Mutations in a minibinder directed at the protein-export protein SecB

An aspartate, flanked in sequence by two phenylalanines, lay on the target strand at the centre of this binding site. The target was the protein-export protein SecB from Psittacicella, and the binder was a miniprotein of 80 residues. All structures and binding effects described here were computed predictions, and none was measured.

Target sequence: MIMSEQQTTVELNIHRVYTKDLSFDFNEKNLPVNASAEENAKATEVGFAVDVQVQDLQQDDLVDINVFLNLVIGPRENPVVKFEIVQGAIYVCRGLPDDVKPQALYFDAASTVWSYITSKLDKLLLRSGMPPLYLGTQNFRAIFQETLAQRQAQAQAQQQA

Starting binder sequence: GYVPAEEIEAELYRLAEEYGVEVEPEGIVVVAVILDPENMTYHYEVPIVLPQGDYPRRVFIESEDPDIVRRRVAEYLDEQ

Modelled complex:
């Protein structure tokens, strides 16, 4: 039969967004004094890492998604800013096929949560007298693929134990 | 459950004394914020100014769990 299947309602909506944990540490002492352009560039160099966790809550089609950011501005041994955040969201996730659901959560939901993180970071930077970073979009497809590969490797290691 | 902000704040000042860190008046502030009144979702915002010579260290902590706040503050105090 070529007719489409019965229409289903697809939902991927934010139920709740909240910051689970945040730490912003500004150490003005580590800003260089009378700095050359080269010294200023080094003191404002940014390094960061992003991670994502997704967990089905097994009730009312709720899914818990957490995005992690660890960021340092300046030398690792004497950072000007150290920022750590776990931004959480609970989504209502209905009507997605099992083969599409993980990608939608990692791509669409994680990207939305990421925008909350970048907003909080830039607000805190501005309150400290630092310029905003305007961190761009992240490759959540790559993060998802890496997470999947790690789960497969861990499962194989446990079977051989 | 909700813990009053002033109770957490008093505890953090006691923790600073325990670690021997002399915090300026109003150097630790705890604010309880209601984020979603329909679901009674709230969390704590904790701006902290730690002594460090002429350039005090400025820390901001946000968490829905007062135990996480206590742990993070203890870690910062231990670094002093």
């Amino acid at each position: 039969m070529i007719m489409s299947e019965q229409q289903t309602t697809v939902e991927l909506n934010i139920h709740r967004v909240y910051t689970k944990d945040l730490s912003f540490d500004f150490n003005e002492k580590n800003l260089p004094v009378n700095a050359s352009a080269e010294e200023n560039a080094k003191a404002t160099e940014v390094g960061f890492a992003v991670d994502v966790q997704v967990q089905d809550l097994q009730q009312d089609d709720l899914v818990d998604i957490n995005v992690f950011l660890n960021l340092v501005i300046g030398p690792r041994e004497n950072p000007v800013v150290k920022f750590e955040i776990v931004q959480g969201a609970i989504y209502v996730c209905r009507g997605l096929p099992d083969d599409v659901k993980p990608q939608a959560l990692y791509f669409d939901a994680a990207s939305t949560v990421w925008s909350y993180i970048t907003s909080k970071l830039d607000k805190l930077l501005l309150r400290s007298g630092m310029p905003p970073l305007y961190l761009g979009t992240q490759n959540f497809r790559a993060i998802f693929q890496e997470t999947l590969a790690q789960r497969q490797a861990q499962a194989q290691a446990q079977q051989q134990a | 459950g909700y813990v009053p902000a002033e109770e957490i704040e008093a505890e953090l000042y006691r923790l600073a004394e325990e670690y021997g860190v002399e915090v300026e008046p109003e150097g630790i502030v705890v604010v309880a914020v209601i984020l979603d009144p329909e679901n009674m979702t709230y969390h704590y915002e904790v701006p902290i100014v730690l002594p460090q010579g002429d350039y005090p260290r400025r820390v901001f902590i946000e968490s829905e769990d007062p135990d996480i706040v206590r742990r993070r503050v203890a870690e910062y105090l231990d670094e002093q």

In the starting model, the binder's third strand paired with the target backbone at L22, F24 and F26, while its second helix faced target D21, S23 and the aspartate, D25. Each mutant was compared with the parent sequence, meaning the best design up to that point. Mutated positions always refer to the binder.

The first mutant combined F to D at position 60, E to F at position 64 and I to L at position 68, and was expected to hurt binding severely. In the parent, binder F60 on the third strand rested against target L22 and L124, loop residue E64 formed a salt bridge with target R16, and I68 on the second helix grazed target D21. The mutant could not be placed reliably on the target. A carboxylate between leucines was a plausible cause, although the mutations were not tested separately.

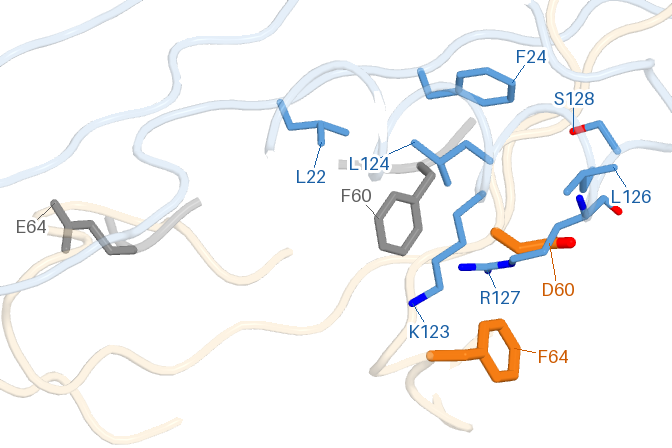
F to D at position 60 and E to F at position 64, overlaid on the parent pose, with old side chains in gray, new ones in orange and target residues, including L22, F24 and L124, in blue. Throughout, dashed lines are the polar contacts of just the one model drawn; only those that persist from model to model count as bonds in the text.

E to Q at position 62 was expected to make little difference. The glutamate, on the third strand, had formed a salt bridge with target K120. Glutamine instead hydrogen bonded to target K120 and T19 and kept the backbone pairing with target L22, suggesting that a neutral polar group could stand in for the charge. The parent sequence was retained.

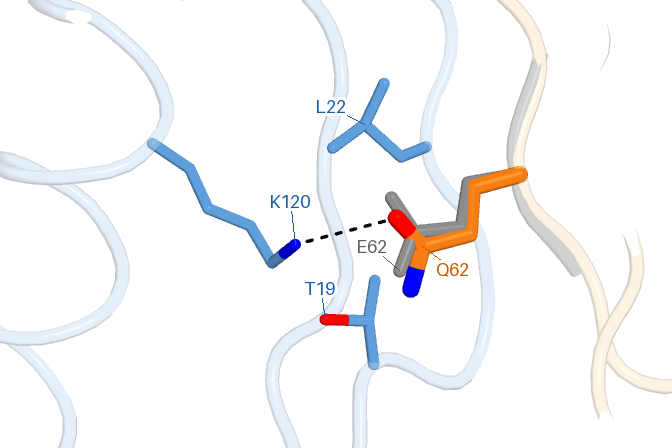
E to Q at position 62, with target T19, L22 and K120.

P to V at position 56 was expected to help greatly. Proline, on the third strand, had made no lasting contact, whereas valine lay against target E28 and hydrogen bonded to it, including backbone to backbone. Proline lacks an amide hydrogen and valine favors strands, so the mutation probably extended the pairing between the chains. Binder R57 and R58 also gained contact with target N27 and S128, respectively, while hydrogen bonds from binder Q52 and S63 were lost. This mutant became the parent sequence.

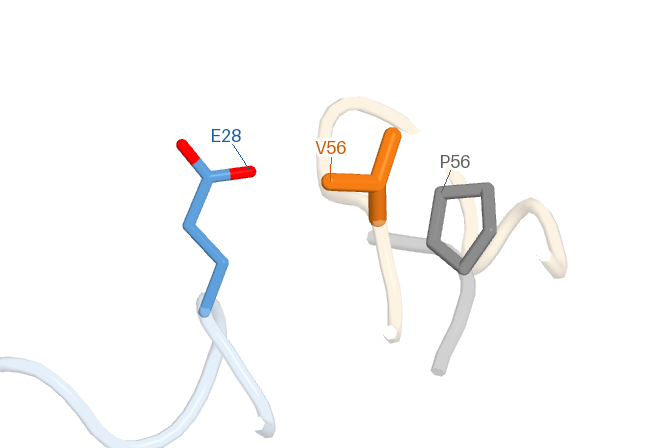
P to V at position 56, with target E28.

No appreciable change was expected from L to D at position 35, M to P at position 40 and T to N at position 41, made together. These positions, on the first and second strands, were peripheral to the interface. Position 35 lost its faint contact with target R16 and Y18, position 41 came just within reach of target R16, and position 40 stayed clear. The mutations were not kept.

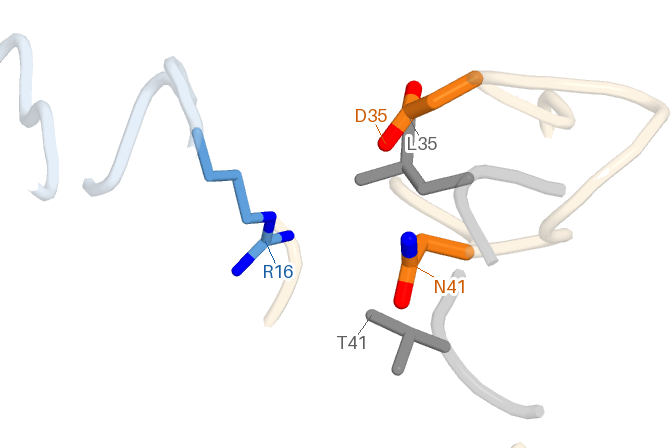
L to D at position 35 and T to N at position 41, with target R16 and the parent overlaid on the mutant pose.

A mutant carrying D to E at position 36, R to K at position 57 and E to P at position 79 was expected to hurt substantially. The contacts offered little explanation: binder E36 gained a salt bridge with target R16, K57 preserved the one with target D25, and P79 removed a negative charge near that aspartate, although binder V59 lost touch with it. Proline may have disturbed the second helix, or lysine may have replaced arginine imperfectly, but neither effect was isolated.

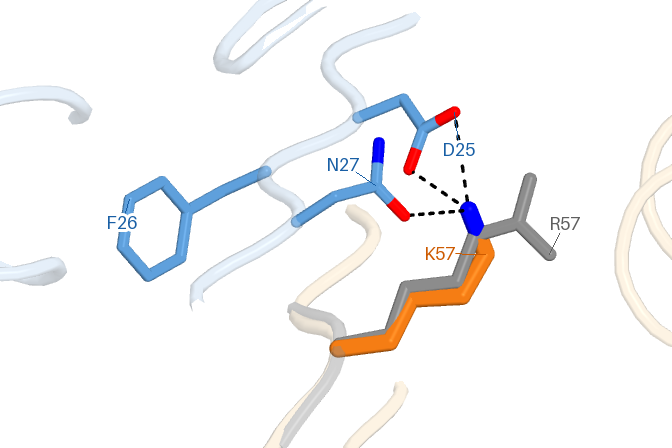
R to K at position 57, with target D25, F26 and N27.

On its own, R to I at position 57 was expected to hurt severely. The arginine had extended from the third strand to form a salt bridge with target D25 and lie against target N27. With isoleucine, no dependable arrangement of the complex emerged. Isoleucine suits a strand, but its short, nonpolar side chain was presumably a poor partner for this charged and polar patch.

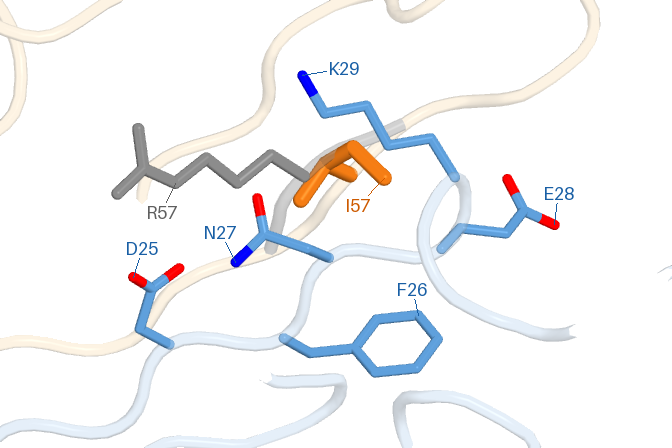
R to I at position 57, overlaid on the parent pose beside target D25, F26 and N27.

Together, Q to Y at position 52, E to W at position 62 and R to P at position 72 were expected to hurt greatly. In the parent, binder Q52 touched target K29, binder E62 paired with target K120, and binder R72 formed salt bridges with target D21 and E84. The mutant's placement was too uncertain to assign new contacts. Proline within the second helix, the bulk of tryptophan and the combined loss of charge pairs could each have contributed.

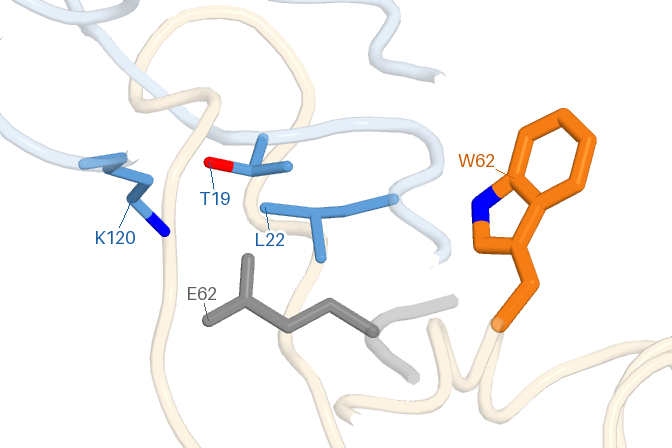
E to W at position 62, overlaid on the parent pose beside target T19, L22 and K120.

R to Q at position 57 was expected to hurt. Glutamine still reached target D25 and N27 and hydrogen bonded to them, but the salt bridge was gone, and neighboring binder V56 and V59 lost their packing against target E28 and D25, respectively. A neutral polar side chain apparently supplied only part of what arginine had provided.

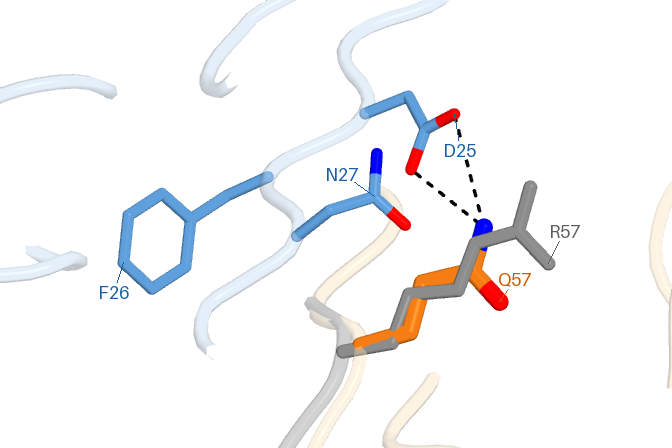
R to Q at position 57, with target D25, F26 and N27.

The mutation Y to K at position 76 was expected to help. From the second helix, tyrosine had hydrogen bonded to target S23 and leaned on target D25. Lysine gave up that hydrogen bond but stayed against the aspartate and formed a salt bridge with it, while binder I61 gained contact with target S23. The benefit probably came from placing more positive charge beside target D25, alongside binder R57. The mutation joined V56 in the parent sequence.

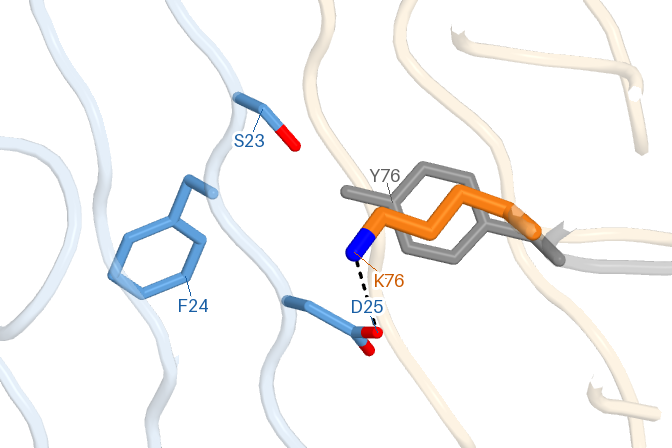
Y to K at position 76, with target S23, F24 and D25.

With R to H at position 72, binding was expected to stay about the same. The salt bridges from this helical position to target D21 and E84 disappeared, as did its contact with target S23. Histidine instead sat against target D21 and hydrogen bonded to it, and binder F60 gained contact with target F24. These interactions may have offset the losses. Arginine remained in the parent sequence.

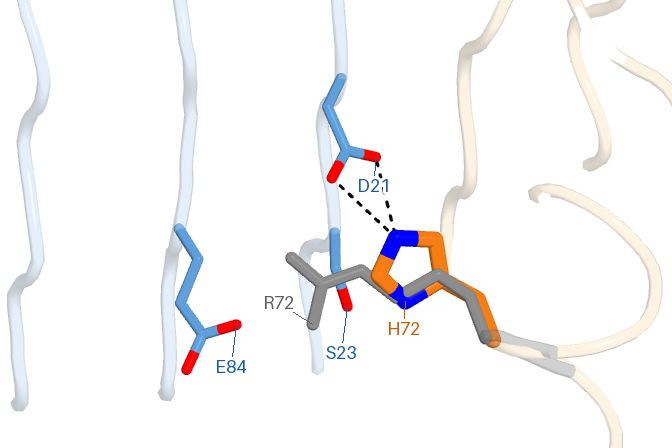
R to H at position 72, with target D21, S23 and E84.

I to L at position 61 was expected neither to help nor to hurt. Either side chain rested on target S23 from the third strand, and no other contact changed, consistent with an exchange between hydrophobic residues of equal size. Isoleucine was kept.

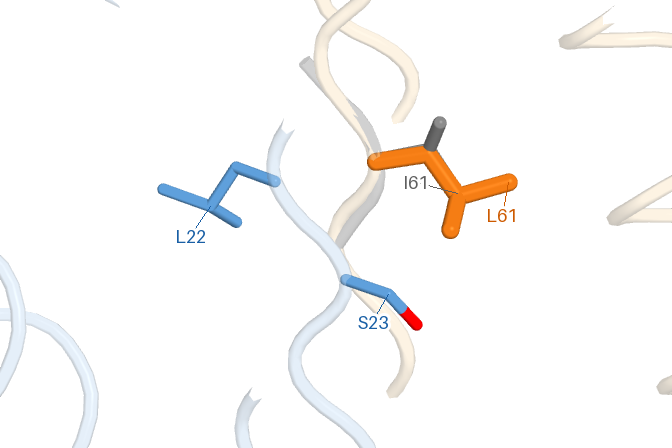
I to L at position 61, with target L22 and S23.

Changing R to N at position 57 was expected to hurt. Asparagine hydrogen bonded to target D25, N27 and the backbone of F26, but could not form the salt bridge, and binder I61 lost contact with target S23. As with glutamine, added hydrogen bonds did not appear to compensate for the charge and reach of arginine.

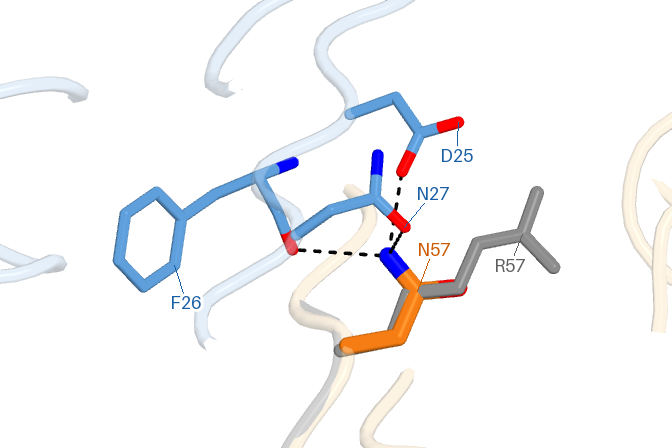
R to N at position 57, with target D25, F26 and N27.

The mutant with V to E at position 59 was expected to hurt binding. Valine, on the third strand, had offered an uncharged surface to target D25. Glutamate remained in contact but brought its own negative charge close to the aspartate, making repulsion a likely cause. Contacts also shifted nearby, with losses at binder R57, R58 and I61 and gains at binder F60, E62 and I68.

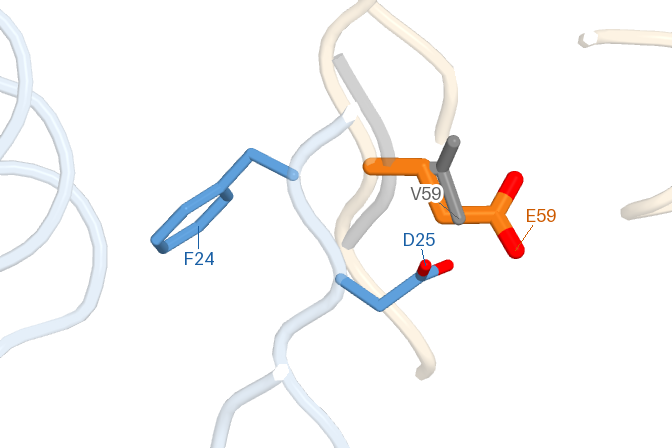
V to E at position 59, with target F24 and D25.

Little effect was expected from Y to F at position 55. Both rings lay against target E28 and K29 from the third strand, so the tyrosine hydroxyl seemed to contribute little in this background. The parent sequence kept tyrosine.

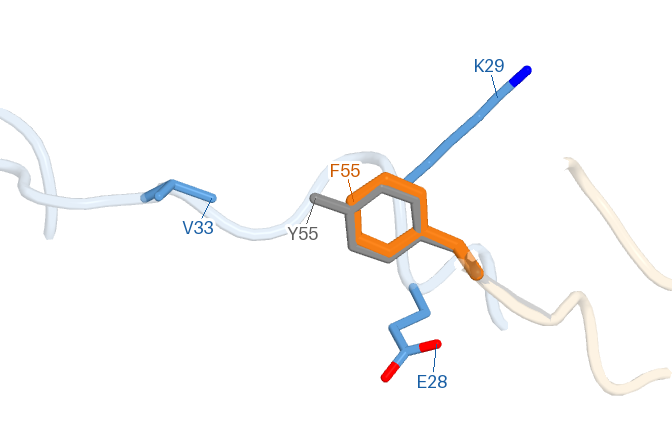
Y to F at position 55, with target E28, K29 and V33.

F to Y at position 60 was expected to be roughly neutral. Tyrosine preserved the packing against target L22 and L124 and the backbone pairing with target F24, and also packed against that phenylalanine. This hydrophobic patch between the target's strand and helix appeared to accept either aromatic ring. The mutation was not carried forward.

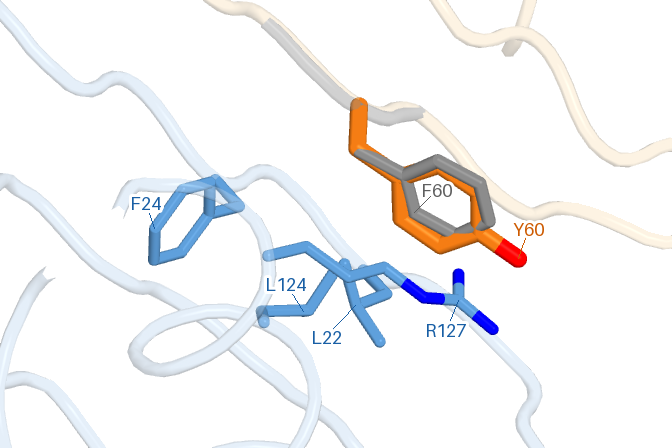
F to Y at position 60, with target L22, F24, L124 and R127.

In combination, I to L at position 8, P to A at position 47 and E to N at position 64 were expected to help. Position 8, in the first helix, made no regular contact before or after, and A47, on the second strand, only brushed target R127. In the loop, binder E64 had formed a salt bridge with target R16 and touched target Y18, whereas N64 made a backbone hydrogen bond with target T19. Binder F60 traded contact with target L22 for F24 and R127, binder I68 reached target D21, and binder V59 and E62 lost some packing. Longer backbone pairing or the removal of a strand proline could have explained the gain, but no single mutation could be credited. All three entered the parent sequence.

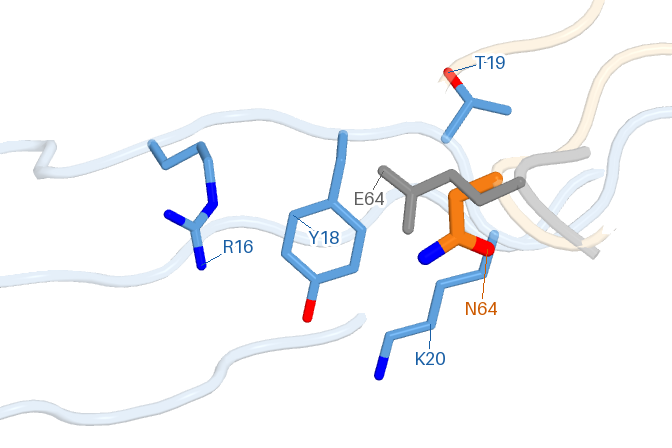
E to N at position 64, with target R16, Y18, T19 and K20.

Made in this new parent, Y to F at position 55 was expected to hurt greatly. The ring still lay against target E28 and K29. Elsewhere, binder D36 lost a salt bridge with target R16, and binder Q52 and S63 lost contacts with target K29 and K20, while binder T41, E45 and K76 gained polar contacts with target T19, R127 and S23, respectively. These scattered changes did not clearly explain why a previously neutral mutation fared so poorly. Tyrosine was retained.

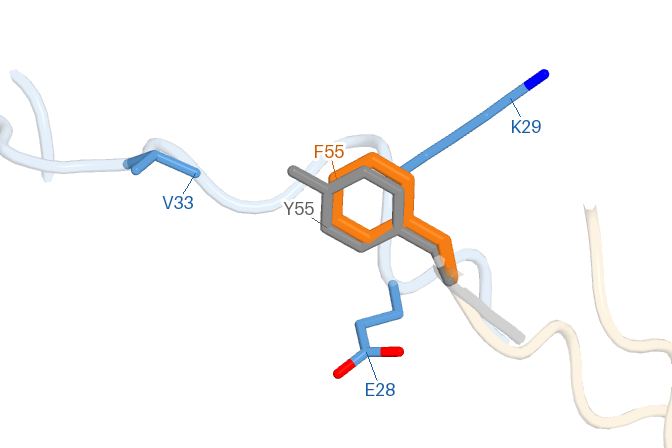
Y to F at position 55, with target E28, K29 and V33.

The best design overall carried I to L at position 8, P to A at position 47, P to V at position 56, E to N at position 64 and Y to K at position 76. Its interface was modelled with confidence, and it was predicted to bind far better than the starting design.

Final binder sequence: GYVPAEELEAELYRLAEEYGVEVEPEGIVVVAVILDPENMTYHYEVAIVLPQGDYVRRVFIESNDPDIVRRRVAEKLDEQ

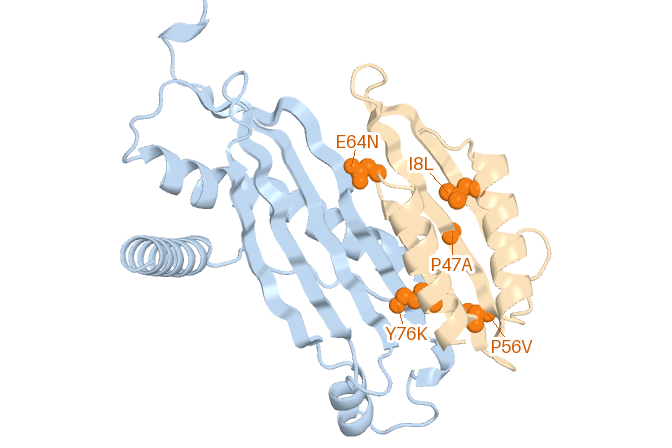
The whole final complex, with the target in pale blue, the binder in pale orange and side chains that differ from the start as orange spheres.

Overall, the predictions favored a binder whose backbone paired along the target from T19 to E28, through binder positions 56, 58, 60, 62 and 64, with valine strongly preferred over proline at position 56. Around target D25 they favored positive charge, as arginine at position 57 and lysine at position 76, with an uncharged valine at position 59. An aromatic ring at position 60 suited the hydrophobic patch around target F24 and L124, and tyrosine was the safer ring at position 55. Positions 62 and 72, facing target K120 and D21, each accepted a hydrogen-bonding residue in place of a salt bridge, and position 61 accepted isoleucine or leucine. The predictions disfavored neutral replacements at position 57 and an acid at position 59. On weaker evidence from combined mutations, they also disfavored an acid at position 60 and proline in the binder's second helix.